# Mutating a minibinder against a Kangiella Fis family protein

The target is a putative transcriptional regulator of the Fis family from Kangiella, and the sequence used here may be just one domain of it.

Target sequence: MTKTDKKTEKLIVKTLTDACHVLTDSVEGFEWLTHFVDYDAFPQSLEIVCIFDTEDSLSKALQEHQDSFIGSVISDKLQSINVPLKNHAKQINFDSEEACEKEHKGNWARRFLSQ

The binding site spans the target's first helix, a neighbouring strand and a helix near its C-terminus. The starting design, a 77-residue minibinder, meets it mainly with helix 1, helix 3 and the loop that follows.

Starting binder: DREERREAFLEKLREQYELRVEIRAELAPEDPAAAAALEEFEEGFEEFLEEVEEDEELDEDEMRRMFFALMRYARRR

Every structure and binding outcome here is computed, not measured. Each trial mutates the binder and is compared with the baseline, the best design so far.

Trial 1. M71→F changes the loop after helix 3, where methionine makes only a backbone hydrogen bond to target T34. The variant's predicted affinity is much higher than the baseline's. F71 keeps that bond and also packs against target V13, so the rigid ring probably covers a hydrophobic patch that the flexible methionine misses. M71→F is carried forward.

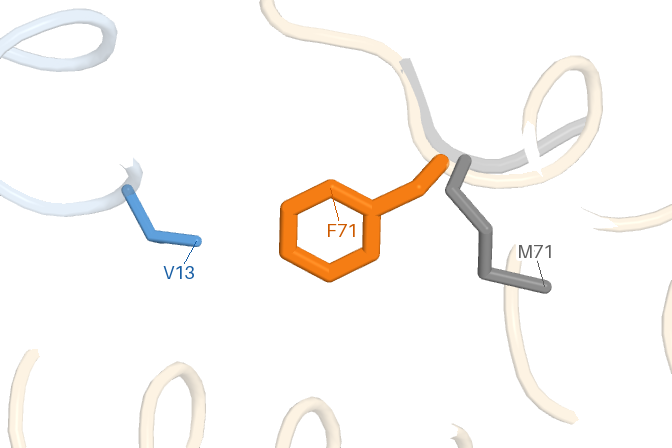
M71→F beside target V13, with the old side chain in gray, the new one in orange and target residues in blue. These views use one predicted model apiece and draw its polar contacts as dashes; the description keeps to bonds found in a majority of the models.

Trial 2. R72→Q replaces a loop arginine that lies against target W32 and W108. The variant is predicted to bind about as well as the baseline. Glutamine holds on to W32 but loses W108, which suggests that neither the second tryptophan contact nor the positive charge is essential. R72 stays.

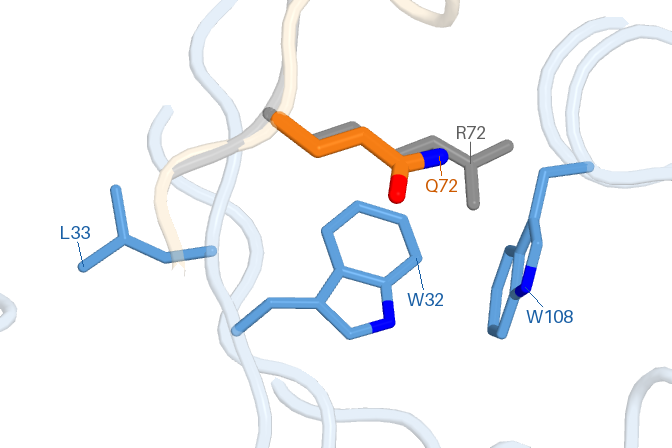
R72→Q with target W32, L33 and W108.

Trial 3. R72→M swaps the same arginine, with its two tryptophan contacts, for a nonpolar chain. Judged against the baseline, it gives greatly diminished predicted binding. Methionine touches only target W32, just as glutamine does, so losing W108 cannot explain the drop. The position may need a polar tip, and the arginine is kept.

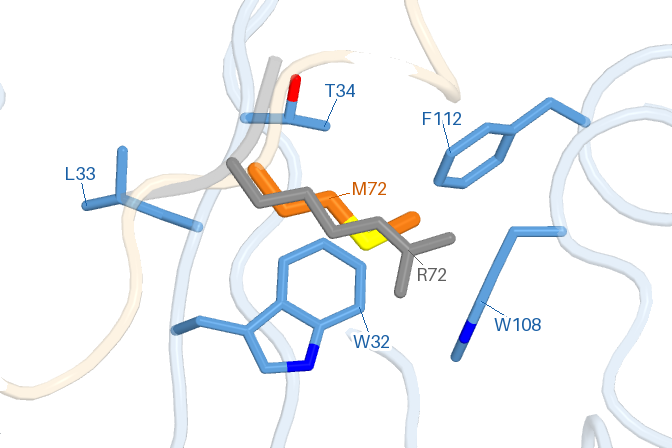
R72→M with target W32, L33, T34, W108 and F112.

Trial 4. Y73→M alters a loop tyrosine that nestles among target V13, L16, T17, C20, L33, T34 and H35, hydrogen bonding to H35 and pairing backbones with L33. Predicted affinity worsens. Methionine preserves the backbone pairing but loses T17, T34 and H35, hydrogen bond included. A slim chain likely fills this pocket less well than a ring with a hydroxyl, and Y73 remains.

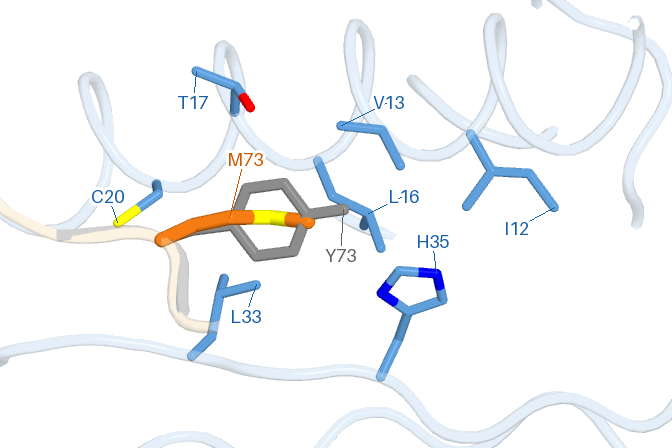
Y73→M among target I12, V13, L16, T17, C20, L33 and H35.

Trial 5. F68→G removes a helix 3 ring that rests on target H35, F36 and V37, at a position whose backbone hydrogen bonds to target T34. With glycine introduced, predicted affinity rises. Only the backbone bond survives, but binder A69 now packs on target W108 and A109, and binder L27 reaches target T17. The ring may have been propping the binder away from a closer fit. F68→G joins M71→F in the baseline.

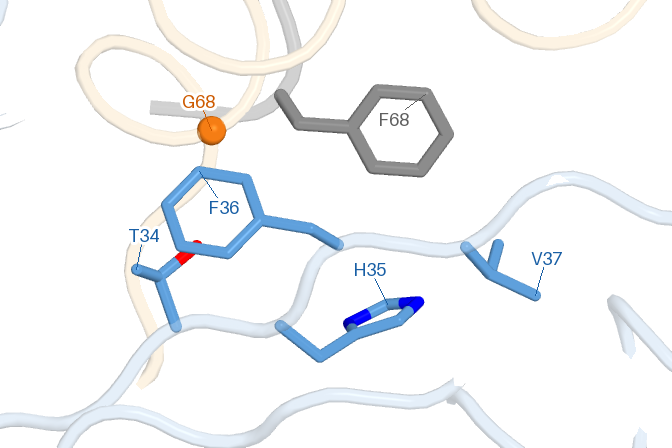
F68→G beside target T34, H35, F36 and V37.

Trial 6. A34→V enlarges a helix 2 residue that has no steady contact with the target. Relative to the baseline, it makes the predicted interaction weaker. Valine makes no steady contact either, so any effect is presumably indirect: its branched side chain suits helices less well and may disturb the binder's own packing. Binder D61 also ends up near the like-charged target D38. A34 is retained.

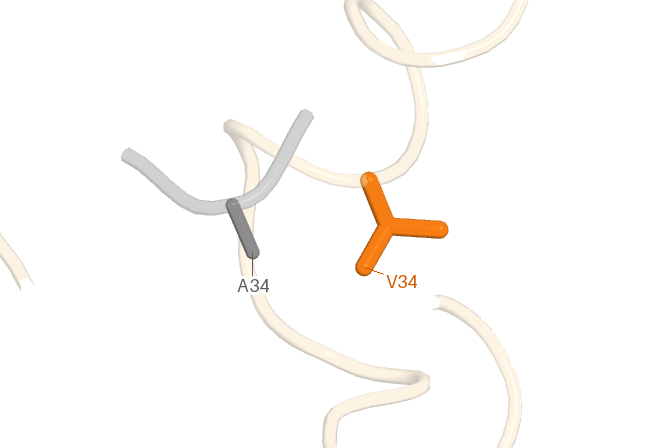
A34→V, with the old binder laid onto the new pose and no target residue close enough to draw.

Trial 7. L19→I reshapes a helix 1 side chain that leans on target K6 and E9. The computed affinity appears unchanged. Isoleucine keeps both contacts and adds target K10, while binder Q16 loses its hydrogen bond to target E9. Either isomer seems able to lie along the carbon stems of these charged residues, and the baseline stands.

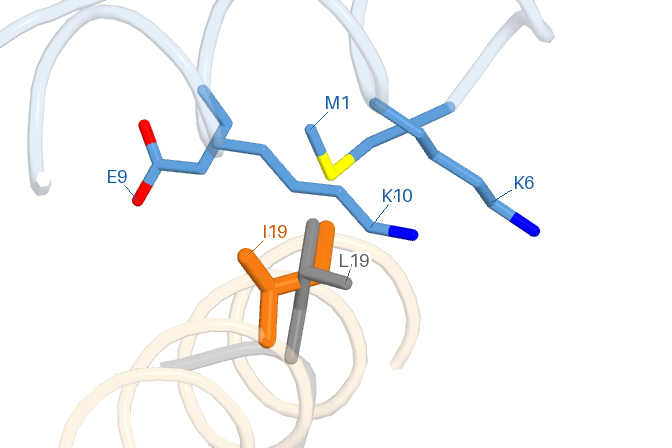
L19→I with target M1, K6, E9 and K10.

Trial 8. A74→P changes a loop residue that only grazes target C20, H21, E31 and W32. The variant is expected to bind about equally well. Proline brushes the same residues except H21, while binder R75 trades a hydrogen bond to the backbone of target T24 for one to that of E31. The loop apparently accommodates the stiffer residue, but the mutation is not adopted.

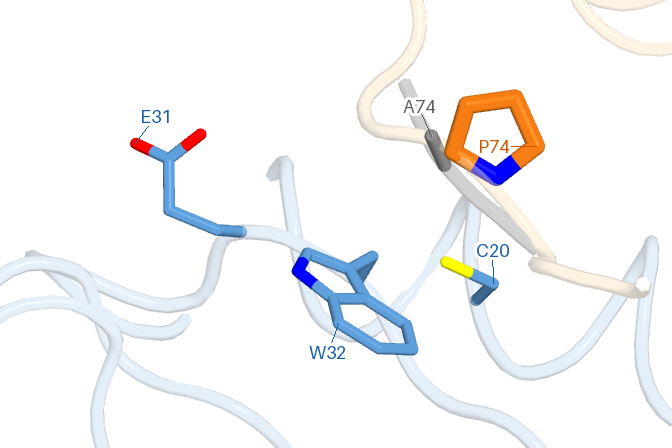
A74→P near target C20, E31 and W32.

Trial 9. E62→G strips away a helix 3 side chain that packs against target L113. Judged against the baseline, predicted binding is essentially unchanged. Glycine hardly reaches L113, so that contact probably contributes little. E62 stays.

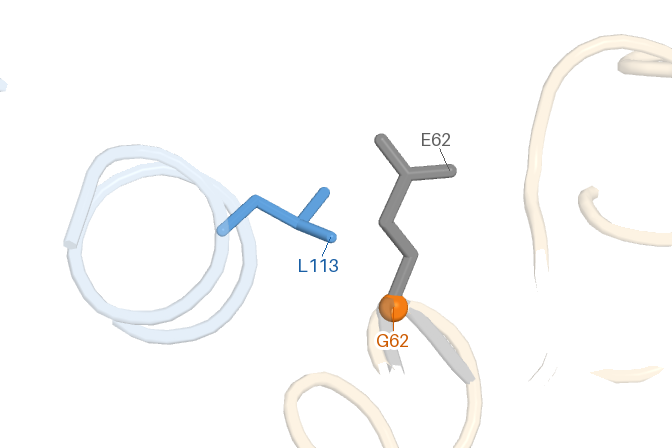
E62→G beside target L113.

Trial 10. I23→V shortens a helix 1 residue that sits against target K10 and V13. Predicted affinity is maintained. Valine retains both contacts and also meets target K14, suggesting that a smaller branched hydrophobe covers this spot adequately. The baseline keeps isoleucine.

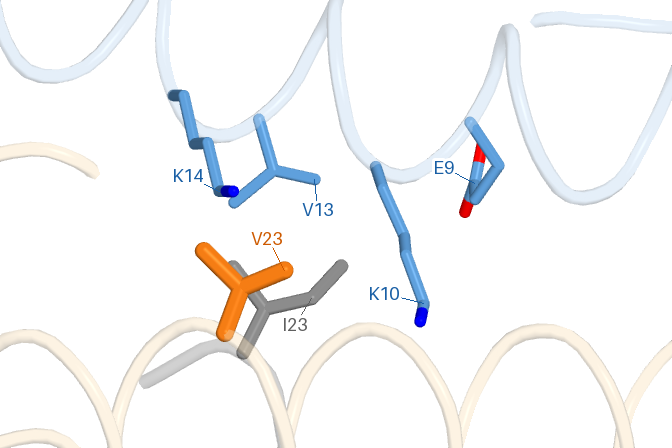
I23→V with target E9, K10, V13 and K14.

Trial 11. E62→M puts a nonpolar chain where glutamate touches target L113. With methionine in place, modelled affinity holds steady. It packs on L113 too, while binder L27 slips off target K14 and T17. As glutamate, glycine and methionine all fare alike, this position seems to matter little, and it is left as it was.

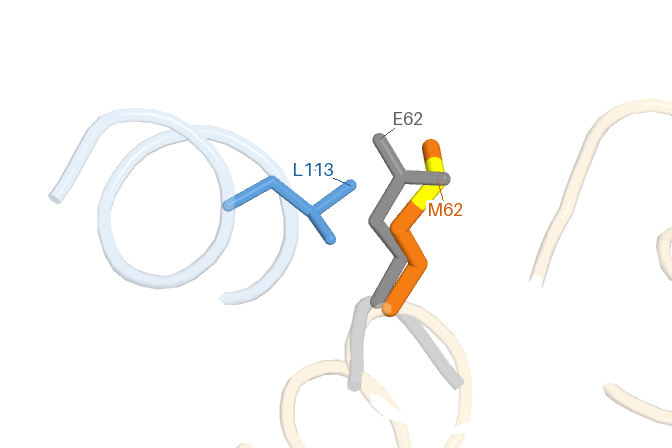
E62→M beside target L113.

Trial 12. R64→I replaces a helix 3 arginine that packs on target D38 and forms a salt bridge with it. The predicted interaction is neither stronger nor weaker than the baseline's. Isoleucine gives up the bridge but lies against target F36 as well as D38. The new packing may offset the loss, or the bridge may be worth little. R64 remains.

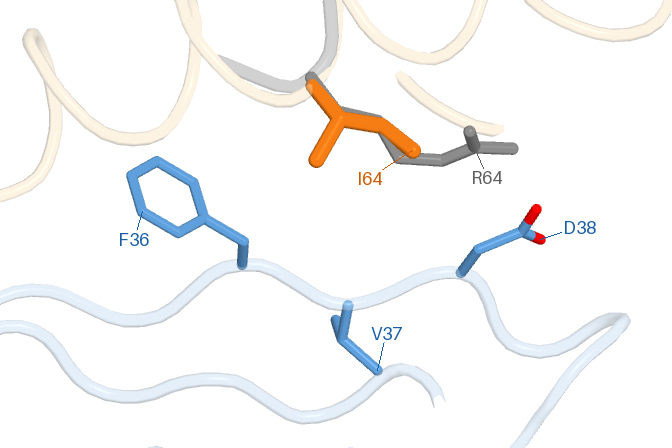
R64→I with target F36, V37 and D38.

Trial 13. Q16→S shrinks a helix 1 residue that touches target M1 and E9 and hydrogen bonds to E9. Predicted affinity comes out about the same. Serine still makes the hydrogen bond but loses the packing, so glutamine's length is probably unnecessary. The baseline does not change.

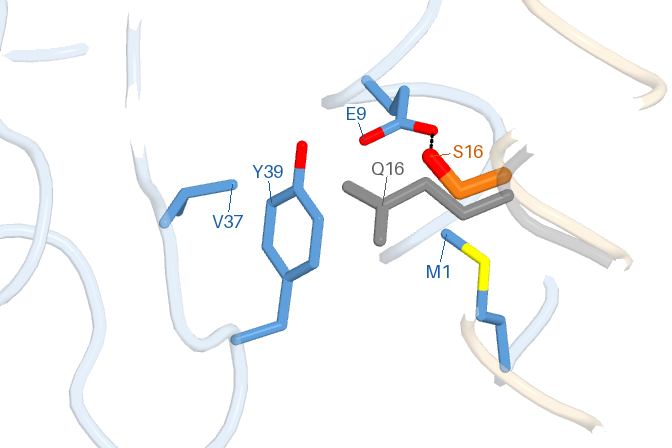
Q16→S with target M1, E9, V37 and Y39.

Trial 14. A74→S adds a hydroxyl to the loop alanine that skims target C20, H21, E31 and W32. The variant is predicted to bind about as well as the baseline. Serine makes the same glancing contacts with no new hydrogen bond. Together with proline, this suggests a permissive position at the rim, and alanine stays.

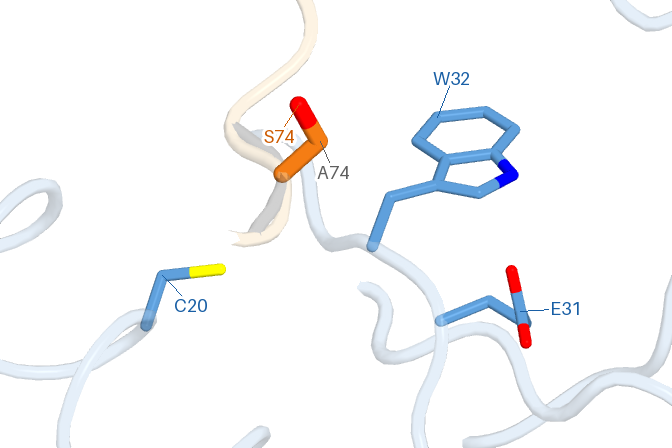
A74→S near target C20, E31 and W32.

Trial 15. A69→S changes the helix 3 residue tucked against target W108, A109 and F112. Against the baseline, it brings no real change in computed binding. Serine keeps all three contacts, so small size may count for more here than being strictly nonpolar. A69 is kept.

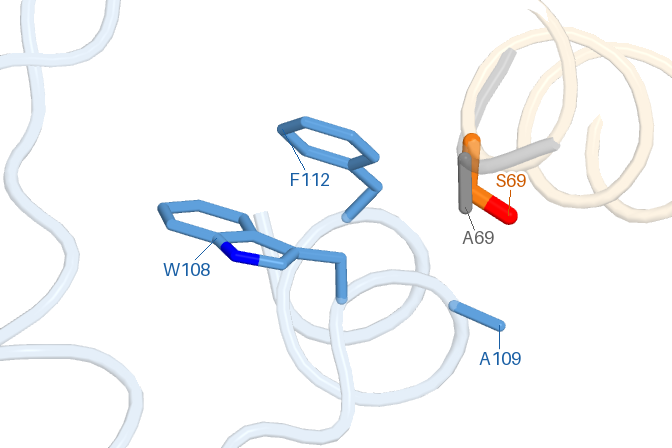
A69→S against target W108, A109 and F112.

Trial 16. Y73→W puts a larger ring in place of the tyrosine lodged between the target's first helix and its L33–H35 strand. Predicted affinity worsens sharply. Tryptophan keeps the backbone pairing with L33 and a hydrogen bond to H35 but loses target T17 and C20, and binder F71 comes off target V13. The double ring probably fits poorly and displaces its neighbour. Both replacements lose T17, which points to a pocket shaped for tyrosine, and Y73 stays.

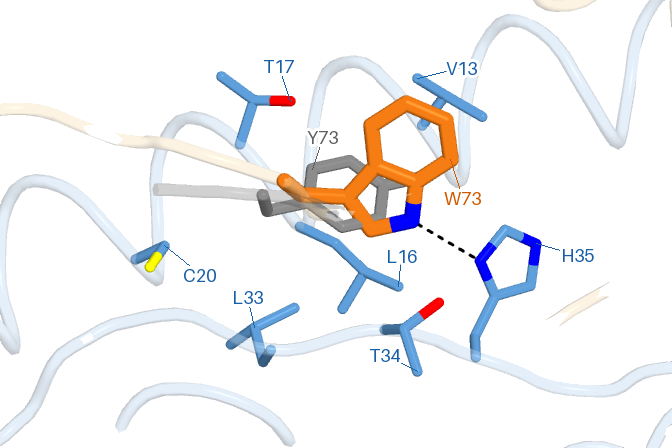
Y73→W among target V13, L16, T17, C20, L33, T34 and H35.

Trial 17. R76→D reverses the charge of a tail residue that packs on target H21 and hydrogen bonds to it. With aspartate introduced, predicted affinity holds level. D76 has no steady target contact, so the H21 interaction looks dispensable, though small gains elsewhere, such as binder L58 meeting target L113, could compensate. Arginine is retained.

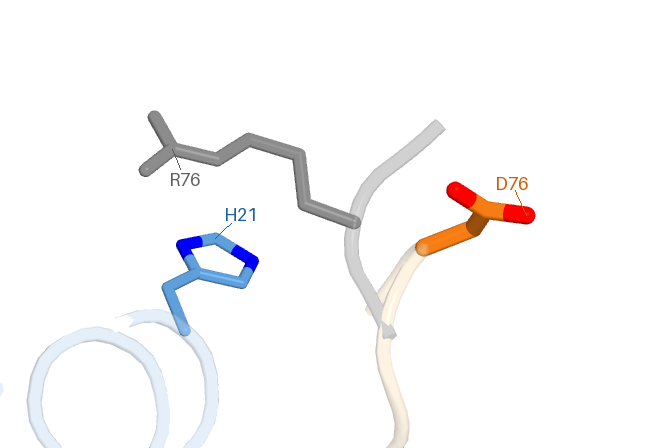
R76→D near target H21.

Trial 18. Q16→I makes a hydrophobe of the glutamine that contacts target M1 and hydrogen bonds to target E9. Relative to the baseline, the modelled interaction is about equally strong. Isoleucine touches only M1, which binder L19 now reaches too. Since serine drops the packing and isoleucine drops the hydrogen bond, neither seems essential alone. Q16 stays.

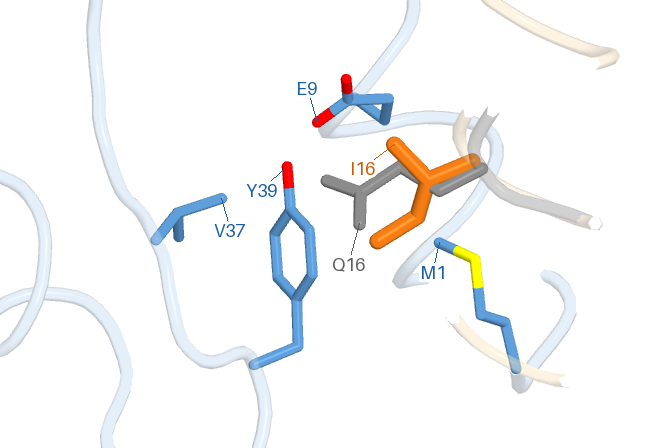
Q16→I with target M1, E9, V37 and Y39.

The best design overall is M71→F + F68→G, which has a confidently modelled interface and is predicted to bind far better than the starting design.

Final binder: DREERREAFLEKLREQYELRVEIRAELAPEDPAAAAALEEFEEGFEEFLEEVEEDEELDEDEMRRMFGALFRYARRR

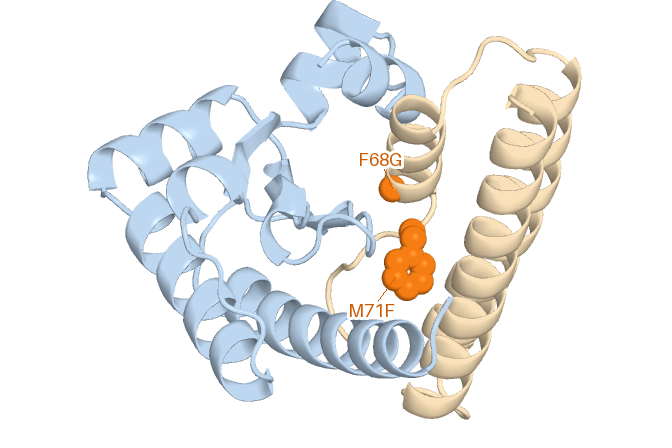
The final complex, with the target in pale blue, the binder in pale orange and the side chains that differ from the start as orange spheres.

So what does this target want? The predictions favor an interface built around binder positions 68 to 73, whose backbone hydrogen bonds to target L33 and T34. They favor tyrosine at 73, filling the pocket beside target T17, C20 and H35, and phenylalanine at 71, covering target V13. Glycine beats phenylalanine at 68, and either alanine or serine suits 69 against target W108, A109 and F112. At 72, a polar residue such as arginine or glutamine is preferred beside target W32.

Binder positions 19 and 23 accept the similar aliphatic residues tried, while 16, 62, 64, 74 and 76 tolerate more varied changes without a predicted gain. The predictions argue against methionine or tryptophan at 73, methionine at 72, phenylalanine at 68, and valine at 34, even though that position makes no steady contact with the target.